Residue changes in a nanobody against a phage late control protein D

The target is the phage late control protein D protein (GPD) from Pseudomonadota, and the sequence shown may be a single domain of it. The binder is a nanobody, a single antibody domain that reaches its target mainly through three loops, CDR1, CDR2 and CDR3. All the structures here are predicted, and the verdicts on binding are derived from the interfaces in those predictions, not from measurement. Whether any of these designs really binds is unknown.

Target sequence: MLVATAAPFDEHEFKQRRTASHGPITLGALFRQLTTRYGFSPRVAPELDGEPIAHIDQTNESDMAFLTRLAKRFDAVAKPVDELYVLGRKGQIKTLSGKALPDVRLSITHDNRPGDRAFISASFTETSRAKYNGAQTSWWDAAAGKQRVVMVGIAPFKVVTQRYQSEDEARSAAQGEMRRVGREGLQIDVVCPGNPSLAAEGLLLLDESWPGFMQGRWSIKTVKSRGERKGGYRSTVQASGLSV

Starting nanobody sequence: QVQLQESGGGLVQAGGSLRLSCAASGNTYSIPIMGWYRQAPGKERELVASIITSGSTYYADSVKGRFTISRDNAKNTVYLQMNSLKPEDTAVYYCAARGFFRDNASGTLRFGYDYWGQGTQVTVSS

The predicted pose of the binder on its target:
């Protein structure tokens, strides 16, 4: 029976702290051993698969936390994606999984004070190139005897001065310029409640509780996490804007 | 610096109504959360109502059904319509906001700061 049984995943067990010793073993073999225990399908980047581990201790640490720490030792990222668990370099997660990472949604709530569990602080940075949220091109409509404009995205628009020979060319050029401008110019930093699904190459979704210019999906660049005595596990996320 | 200016307080008889207003001014770009707290003599300051940019609202149990919070996002102004007032509603009412402000040195917009008004007295006589 293969109907929609994504994984026999016991989330409580995956987060249960354990003490164990491992090795001699390869990184790929250890990763497969731990992830298949919980029903994940492992995907390992080829260049990491054979890395030797003579010995490594897991001390009072969940398998999930251990996999994250283990990946970091080899300058890699370990992250679940639906029924898969992926181990790869920054930028390889989508390629290895064949799937986009799920969104992690953040909402601003009514109880957003320092010390509250739900507390969120954030900053938003634009470079001079990031002040555009759209692109505008033009083309000559010979049948109408006039120049016409194509707009992609929302104001403010970056105007591309080259005039194109058709609407299709102008639209393709606007879409290309929008992807370039949007990707490079916007950054957020968010401090929020800890969430193990936050990882580099993932997506951060800022919902309707945020200012309109910040709403939507952001590409996570880095995640730093720490435990705090008050407020619990916290994550610091740097993310950049996405192309349309 | 963000400044909050309350208005609309005063003396009213029980069963009456008042409308409080609070306008935010200064170096602010967006204010996701605005709301009202109150403090009666000898009591702790308590959250009365708040409203988020999305329109989501919160009310303390003691005021549900009698008070209505609203906001004008274009003016950065929050309102509290207080109906069916009771002597127990007598307190100093404080406007509070959590917003983004622009750090002129870096050009960065930052969120997480609390701003408070100076308060407006509401007195409900029996």
């Amino acid at each position: 029976m293969l109907v929609a049984t994504a994984a026999p995943f016991d989330e409580h067990e995956f987060k249960q702290r354990r003490t164990a010793s491992h090795g001699p073993i390869t990184l790929g073999a250890l990763f497969r051993q731990l992830t298949t225990r919980y029903g994940f399908s492992p995907r390992v980047a080829p260049e990491l698969d054979g890395e030797p581990i003579a010995h490594i201790d897991q001390t009072n640490e969940s398998d999930m936390a251990f996999l994250t720490r283990l990946a970091k030792r080899f300058d890699a990222v370990a992250k679940p994606v639906d029924e898969l668990y992926v181990l790869g370099r920054k930028g390889q997660i989508k390629t290895l999984s064949g799937k986009a990472l799920p969104d992690v949604r953040l909402s601003i709530t009514h109880d957003n004070r320092p010390g509250d569990r739900a507390f969120i602080s954030a900053s938003f940075t634009e470079t001079s190139r990031a002040k555009y949220n759209g692109a505008q091109t033009s083309w000559w409509d010979a049948a109408a005897g006039k120049q016409r404009v194509v707009m992609v995205g929302i104001a403010p628009f970056k105007v591309v001065t080259q005039r194109y020979q058709s609407e299709d060319e102008a639209r393709s050029a606007a879409q290309g310029e929008m992807r370039r401008v949007g990707r490079e110019g916007l950054q957020i930093d968010v401090v929020c409640p800890g969430n193990p699904s936050l990882a580099a190459e993932g997506l951060l979704l800022l919902d309707e509780s945020w200012p309109g210019f910040m709403q939507g999906r952001w590409s996570i660049k880095t995640v730093k996490s720490r435990g705090e005595r008050k407020g619990g596990y916290r994550s610091t996320v740097q993310a950049s804007g996405l192309s349309v | 610096q963000v400044q909050l200016q309350e208005s609309g307080g005063g003396l009213v008889q029980a069963g009456g109504s008042l409308r409080l207003s609070c306008a935010a001014s200064g170096n602010t770009y967006s204010i996701p959360i605005m709301g009202w707290y109150r403090q009666a003599p000898g009591k702790e300051r308590e959250l009365v109502a708040s409203i988020i940019t999305s329109g989501s609202t919160y009310y303390a149990d003691s005021v549900k059904g009698r008070f209505t919070i609203s906001r004008d996002n274009a003016k950065n102004t929050v309102y509290l319509q207080m109906n069916s007032l009771k002597p127990e509603d007598t307190a100093v009412y404080y406007c509070a906001a959590r917003g983004f402000f622009r750090d002129n040195a870096s050009g960065t917009l930052r969120f997480g700061y609390d701003y408070w008004g100076q308060g407006t007295q509401v007195t409900v006589s029996s």

Residues are numbered sequentially along each chain, not by an antibody scheme.

The site on the target combines a strand, Ser121 to Phe124, with loops around Ile108 to Pro114, Phe119 to Ile120, Thr125 to Glu126 and Glu208 to Pro211, and a short helical piece at Phe213 and Met214. It is greasy and aromatic at one end, around Phe124, Trp210, Pro211 and Phe213. Elsewhere it is more polar, with His110, Asp111, Asn112 and Arg113.

In the starting model, the binder's CDR1 places Tyr29 against Phe213, and Pro32 and Ile33 against Ile108. From CDR2, Ser50 and Ser56 hydrogen-bond to His110, while Ile52 and Tyr58 rest on that same histidine. In CDR3, Arg98 meets Asn112 and Arg113, Phe100 covers Pro211 and Met214, and Leu109 and Phe111 pair backbone to backbone with the target strand at Phe124 and Ala122.

Each variant below is compared with the incumbent, the best design so far. A change is carried forward only if its variant replaces the incumbent.

1. What happens when leucine 109 to arginine puts a charge in the binder's CDR3? Leu109 pairs with Phe124 through its backbone and lays its side chain against Phe124 and Phe213. The variant is predicted to bind far worse, and the incumbent stays. The model does not settle on a reliable placement for Arg109, so its new contacts cannot be read. A likely reason is that a long, charged side chain suits this pair of phenylalanines less well than a greasy one.

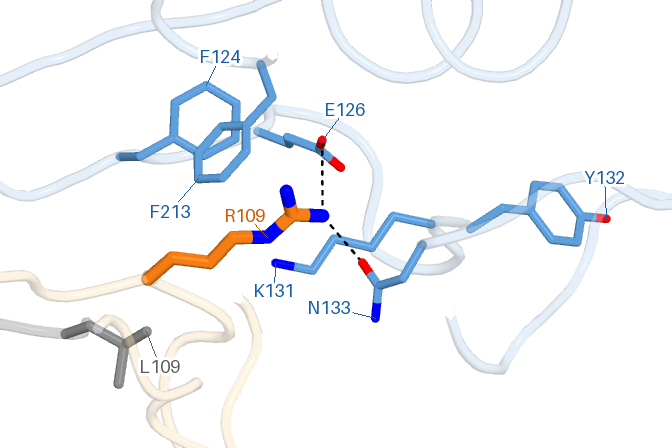
Leucine 109 to arginine in the binder, with the old side chain in gray, the new one in orange and the target's Phe124, Glu126, Lys131, Tyr132, Asn133 and Phe213 in blue. The close-ups each come from a single predicted structure, whose polar contacts are dashed; the text follows the consensus of the predictions, so the two can differ.

2. Does serine 106 to alanine, also in CDR3, matter at a residue with no steady contact to the target? Predicted affinity is lower, by a plain margin, and the starting design remains the incumbent. The variant's interface is not predicted reliably, and Ser106 has no contact whose loss could explain the result. The cause stays open.

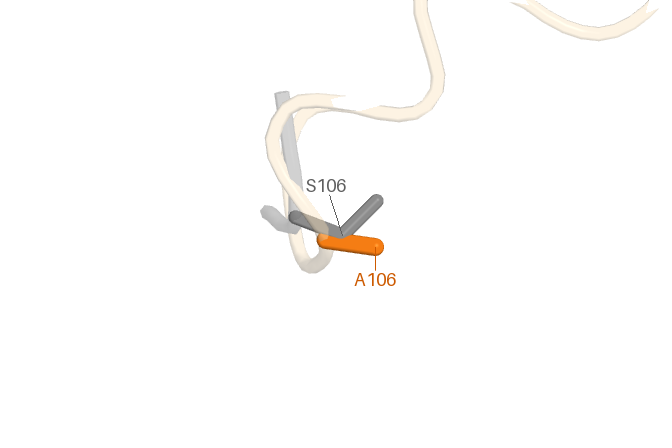
Serine 106 to alanine in the binder, where no target residue is close enough to be drawn.

3. Can CDR3 take two neighboring changes, leucine 109 to proline and arginine 110 to lysine? Leu109 holds the strand at Phe124 and covers Phe213, while Arg110 only grazes Ala122 and Ser123. Together the changes are predicted to diminish binding greatly, so neither is kept. No dependable contacts can be read for Pro109 or Lys110. Proline is smaller and more rigid than leucine, which may suit it poorly to a position that pairs through its backbone, but the two changes are not separated here.

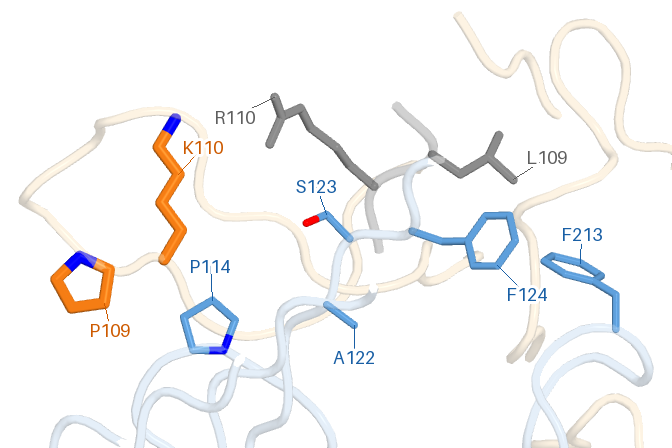
Leucine 109 to proline and arginine 110 to lysine, the variant laid onto the earlier design's pose, with the target's Pro114, Ala122, Ser123, Phe124 and Phe213.

4. What if arginine 110 to aspartate reverses the charge at that CDR3 position? The arginine has only slight contact with Ala122 and Ser123. By the model, the variant is much less likely to bind, and the incumbent is unchanged. Asp110 has no trustworthy placement. The reversed charge is the obvious suspect, though the old contacts are too slight to show what it would disturb.

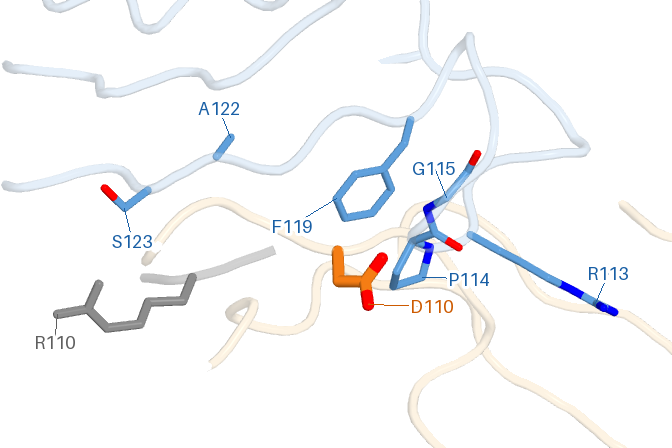
Arginine 110 to aspartate, the variant laid onto the earlier design's pose, with the target's Arg113, Pro114, Gly115, Phe119, Ala122 and Ser123.

5. Can a small polar residue stand in for an aromatic one in CDR1, with tyrosine 29 to asparagine? Tyr29 lies against Phe213 on the target's helix. The model predicts far weaker binding, and the tyrosine stays in the incumbent. The new residue's contacts are too uncertain to describe. Asparagine has no aromatic ring to offer Phe213, which probably contributes to the loss.

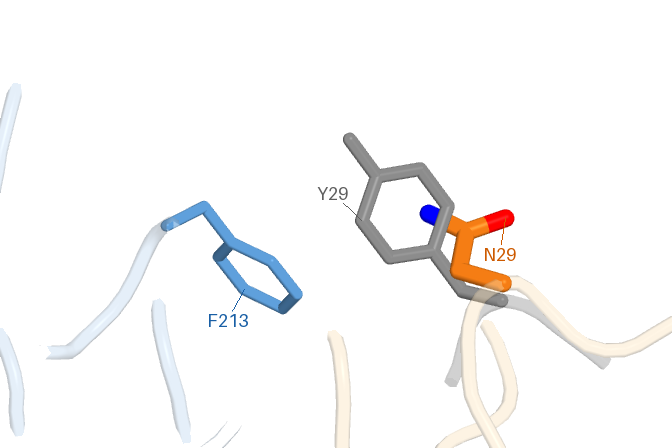
Tyrosine 29 to asparagine in the binder, with the target's Phe213.

6. Does the same kind of swap work in CDR3, with phenylalanine 100 to asparagine? Phe100 covers Pro211 and Met214, both greasy. Here too binding is predicted to be far worse, and the change is dropped. Asn100 cannot be placed with any assurance. The likely cost is a small, polar side chain where the target presents a water-shy surface.

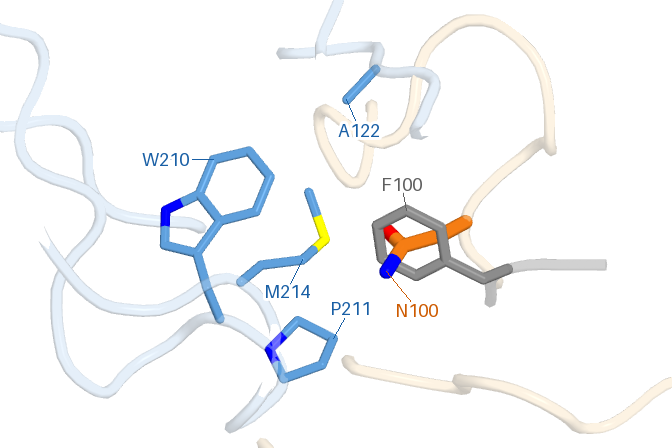
Phenylalanine 100 to asparagine, the variant laid onto the earlier design's pose, with the target's Ala122, Trp210, Pro211 and Met214.

7. How does arginine 110 to histidine fare in CDR3, where the arginine does little more than brush Ala122 and Ser123? This variant is predicted to bind better and becomes the new incumbent, so His110 is carried forward. The binder's histidine now rests against Ser123. Histidine is shorter than arginine and has a flat ring, which may let it settle closer to the strand.

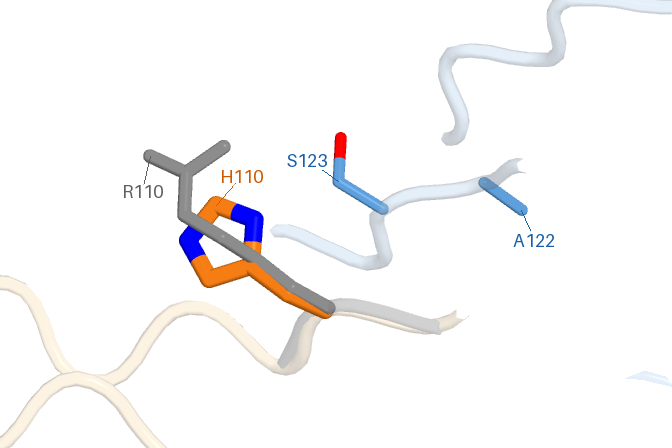
Arginine 110 to histidine in the binder, with the target's Ala122 and Ser123.

8. What do tyrosine 58 to lysine in CDR2 and leucine 109 to tyrosine in CDR3 do together? Tyr58 sits on the target's His110, and Leu109 pairs with Phe124 while covering Phe124 and Phe213. The pair is predicted to boost binding, and both changes enter the incumbent. Lys58 keeps its contact with His110 and adds a salt bridge to Asp111. Tyr109 keeps the backbone pairing and its hold on Phe124 but leaves Phe213. Nearby, Tyr29 now reaches Phe124 as well. Lysine's positive charge plausibly suits Asp111, yet the gain cannot be divided between the two changes.

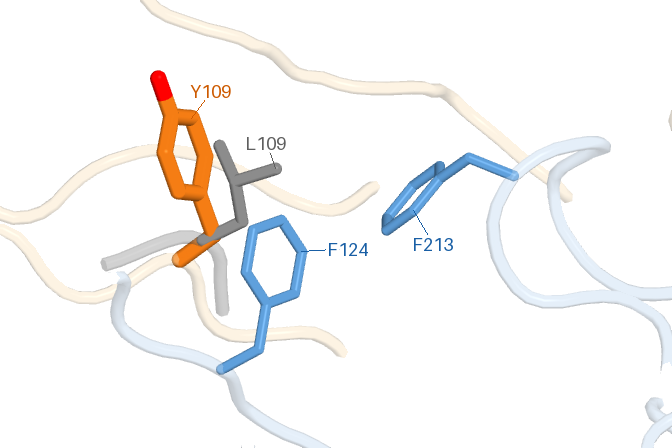
Leucine 109 to tyrosine in the binder, with the target's Phe124 and Phe213.

9. Is the salt bridge from the binder's Asp114 to the target's Arg113 needed, or can aspartate 114 to leucine replace it in CDR3? Predicted affinity is about level with the incumbent's, so the aspartate stays. Leu114 finds no steady contact, and the framework residue Tyr37 also loses its hold on Arg113, while Arg98 regains contact with Asn112. The salt bridge appears to add little overall, perhaps because it is offset elsewhere.

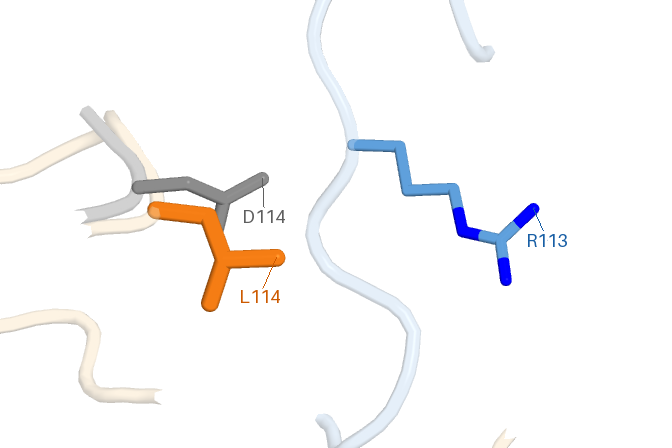
Aspartate 114 to leucine in the binder, with the target's Arg113.

10. Would tyrosine 109 to arginine and histidine 110 to asparagine improve the CDR3 edge that faces the strand? Tyr109 pairs with Phe124 and rests on it, and His110 touches Ser123. The variant is predicted to bind far worse, and the incumbent holds. This is despite Arg109 keeping the backbone pairing, touching Phe124 and Phe213 and forming a salt bridge with Glu126. Asn110 makes only slight contact with Ala122 and Ser123, and Phe100 loses Ala122 and Phe124. The contacts gained at position 109 do not explain so large a drop, and the two changes cannot be told apart.

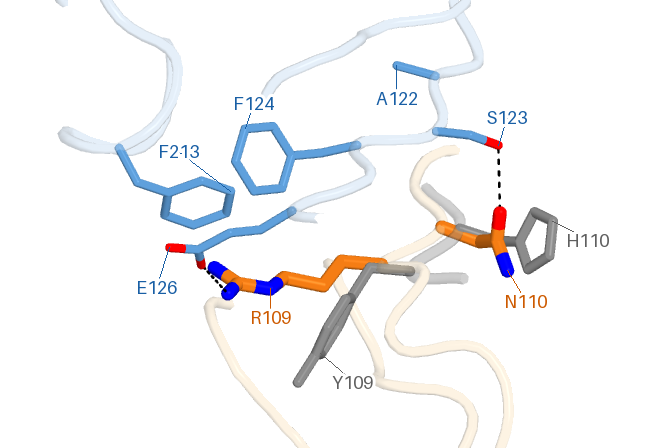
Tyrosine 109 to arginine and histidine 110 to asparagine in the binder, with the target's Ala122, Ser123, Phe124, Glu126 and Phe213.

11. Can two aromatic residues be replaced at once, tyrosine 29 to glutamate in CDR1 and phenylalanine 100 to leucine in CDR3? Tyr29 lies against Phe124 and Phe213, and Phe100 now spans Ala122, Phe124, Trp210, Pro211 and Met214. The model favors the incumbent, predicting plainly worse binding for the variant. Glu29 just reaches Phe213, and Leu100 touches only Pro211 and Phe213. Less aromatic surface is a reasonable explanation, but the share of each change is unknown.

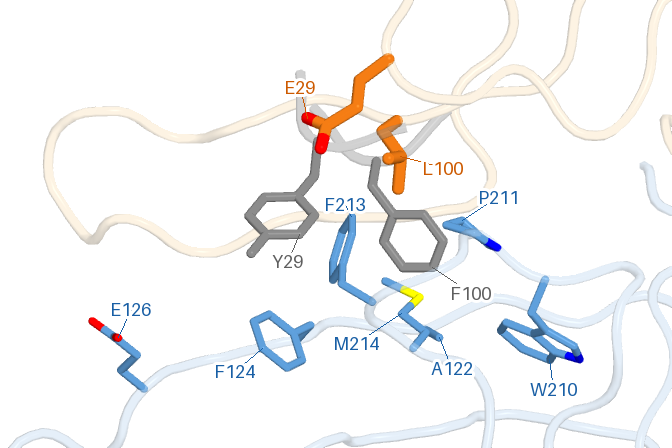
Tyrosine 29 to glutamate and phenylalanine 100 to leucine in the binder, with the target's Ala122, Phe124, Glu126, Trp210, Pro211, Phe213 and Met214.

12. What does tyrosine 29 to threonine do on its own in CDR1, where the tyrosine covers Phe124 and Phe213? Predicted affinity is far lower, and Tyr29 is retained. Threonine has only a faint touch on Pro211 and Phe213, and Phe100 loses Ala122. The likely reason is size: threonine is too small, and lacks the ring, to cover what tyrosine covers.

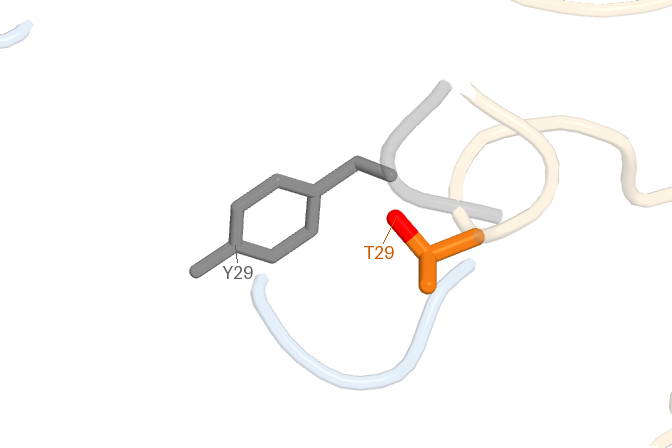
Tyrosine 29 to threonine, the old binder laid onto the new pose, where no target residue is close enough to be drawn.

13. Does serine 50 to arginine in CDR2, together with tyrosine 109 to phenylalanine in CDR3, strengthen the grip? Ser50 hydrogen-bonds to His110, and Tyr109 holds Phe124. By the model, the variant is far less likely to bind, so both changes are left out. Arg50 lies on His110, bonds to its backbone and forms a salt bridge with Asp111, while Phe109 keeps the tyrosine's contacts. Ile52, however, loses Thr109 and Ser209. One possibility is that Arg50 crowds Lys58, another positive charge already paired with Asp111. The contacts do not settle it.

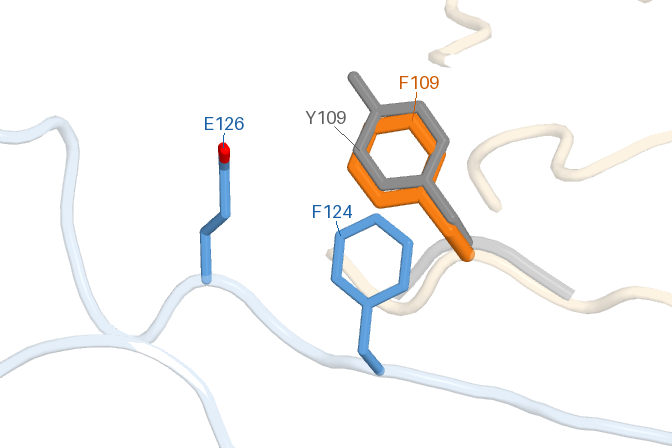
Tyrosine 109 to phenylalanine in the binder, with the target's Phe124 and Glu126.

14. What follows from arginine 98 to glutamine, which removes a charge from CDR3? Arg98 bonds to the backbone of His110 and Asn112, but it also lies close to the target's Arg113, a like charge. The variant is predicted to bind better, and Gln98 joins the incumbent. Glutamine keeps the bond to the backbone of Asn112 and adds one to that residue's side chain. Ile52 gives up Thr109 and Ser209, while Thr53 gains a bond to the backbone of Ser209. Relief from the repulsion with Arg113 probably helps.

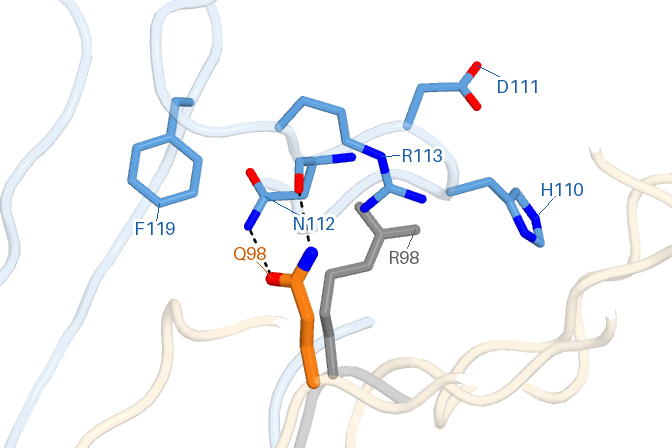
Arginine 98 to glutamine in the binder, with the target's His110, Asp111, Asn112, Arg113 and Phe119.

15. Does the shape of a greasy side chain matter in CDR2, with isoleucine 52 to leucine? Ile52 rests on the target's His110. The prediction shows essentially no change in binding, and the isoleucine remains. Leu52 also rests on His110, although Thr53 loses its bond to Ser209 and Ser54 its contact with Glu208. The two side chains are alike in size and greasiness, which fits the even result.

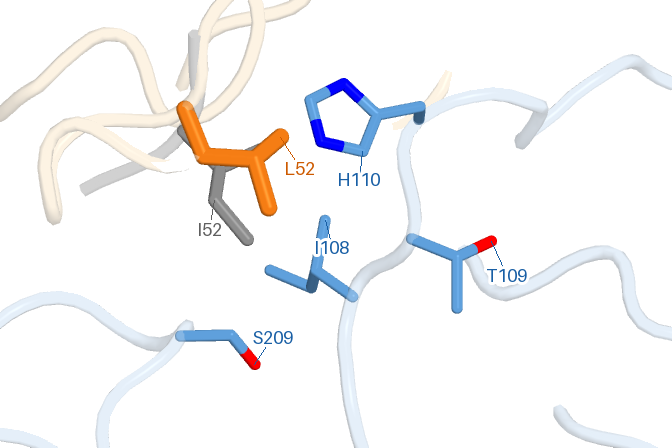
Isoleucine 52 to leucine in the binder, with the target's Ile108, Thr109, His110 and Ser209.

16. Can the interface absorb serine 50 to aspartate in CDR2 with phenylalanine 100 to leucine in CDR3? Ser50 bonds to His110, and Phe100 covers Ala122, Phe124, Trp210, Pro211 and Met214. Binding is predicted to be far worse, and the incumbent stands. Asp50 keeps the bond to His110, but Leu100 contacts only Pro211 and Phe213. The smaller leucine probably leaves greasy surface uncovered, though the aspartate may also contribute.

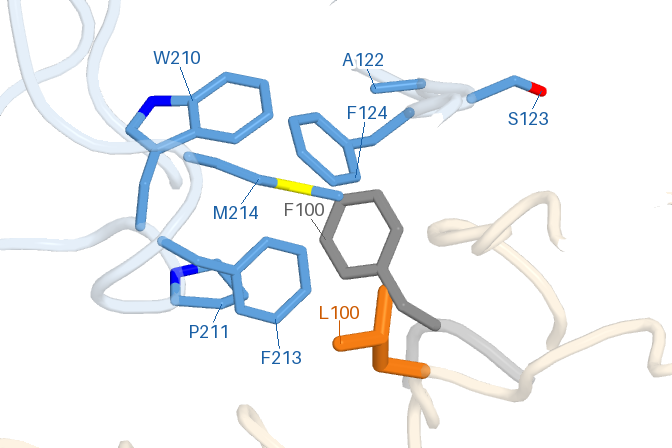
Phenylalanine 100 to leucine in the binder, with the target's Ala122, Ser123, Phe124, Trp210, Pro211, Phe213 and Met214.

The best design overall is the incumbent set by the change at position 98. It carries Lys58, Gln98, Tyr109 and His110, and is predicted to bind far better than the starting nanobody.

Final nanobody sequence: QVQLQESGGGLVQAGGSLRLSCAASGNTYSIPIMGWYRQAPGKERELVASIITSGSTKYADSVKGRFTISRDNAKNTVYLQMNSLKPEDTAVYYCAAQGFFRDNASGTYHFGYDYWGQGTQVTVSS

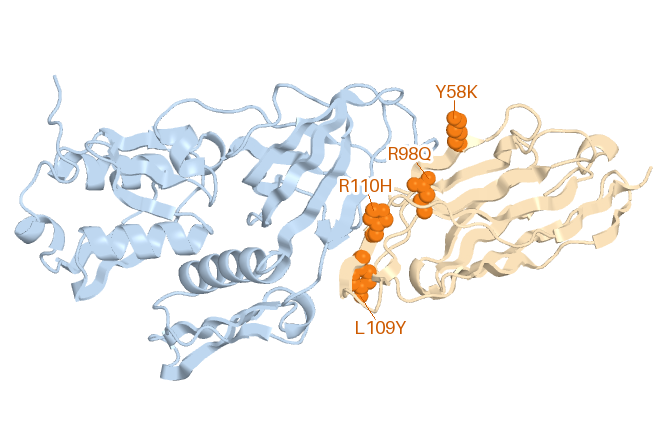
The whole final complex, with the target in pale blue, the binder in pale orange and the side chains that differ from the start as orange spheres.

What does this target want from a binder? The predictions favor aromatic side chains at its greasy end. Tyr29 belongs against Phe124 and Phe213, since asparagine and threonine each cost a great deal there. Phe100 belongs over Trp210, Pro211 and Met214. Asparagine fails there alone, and leucine appears only in losing pairs.

Along the strand, position 109 should keep its backbone pairing with Phe124 and carry a greasy or aromatic side chain. Arginine fails there alone and again in company, even with a salt bridge to Glu126. Next to it, histidine is favored at 110 and aspartate is not, while lysine and asparagine were tried only in losing pairs.

At the polar end, charge needs matching. Near Arg113, neutral glutamine at 98 is preferred to arginine. Lysine at 58 is a sensible partner for Asp111, though its benefit was never isolated. Serine at 50 is best left alone for now, since arginine and aspartate both appear in losing variants, each alongside another change.

Some positions are forgiving: 52 takes isoleucine or leucine, and 114 does about as well without its salt bridge. Serine 106 is worth keeping, although its contacts do not say why. Above all, the predictions advise against trading aromatic cover for small or polar side chains, and against assuming that an added salt bridge will pay for itself.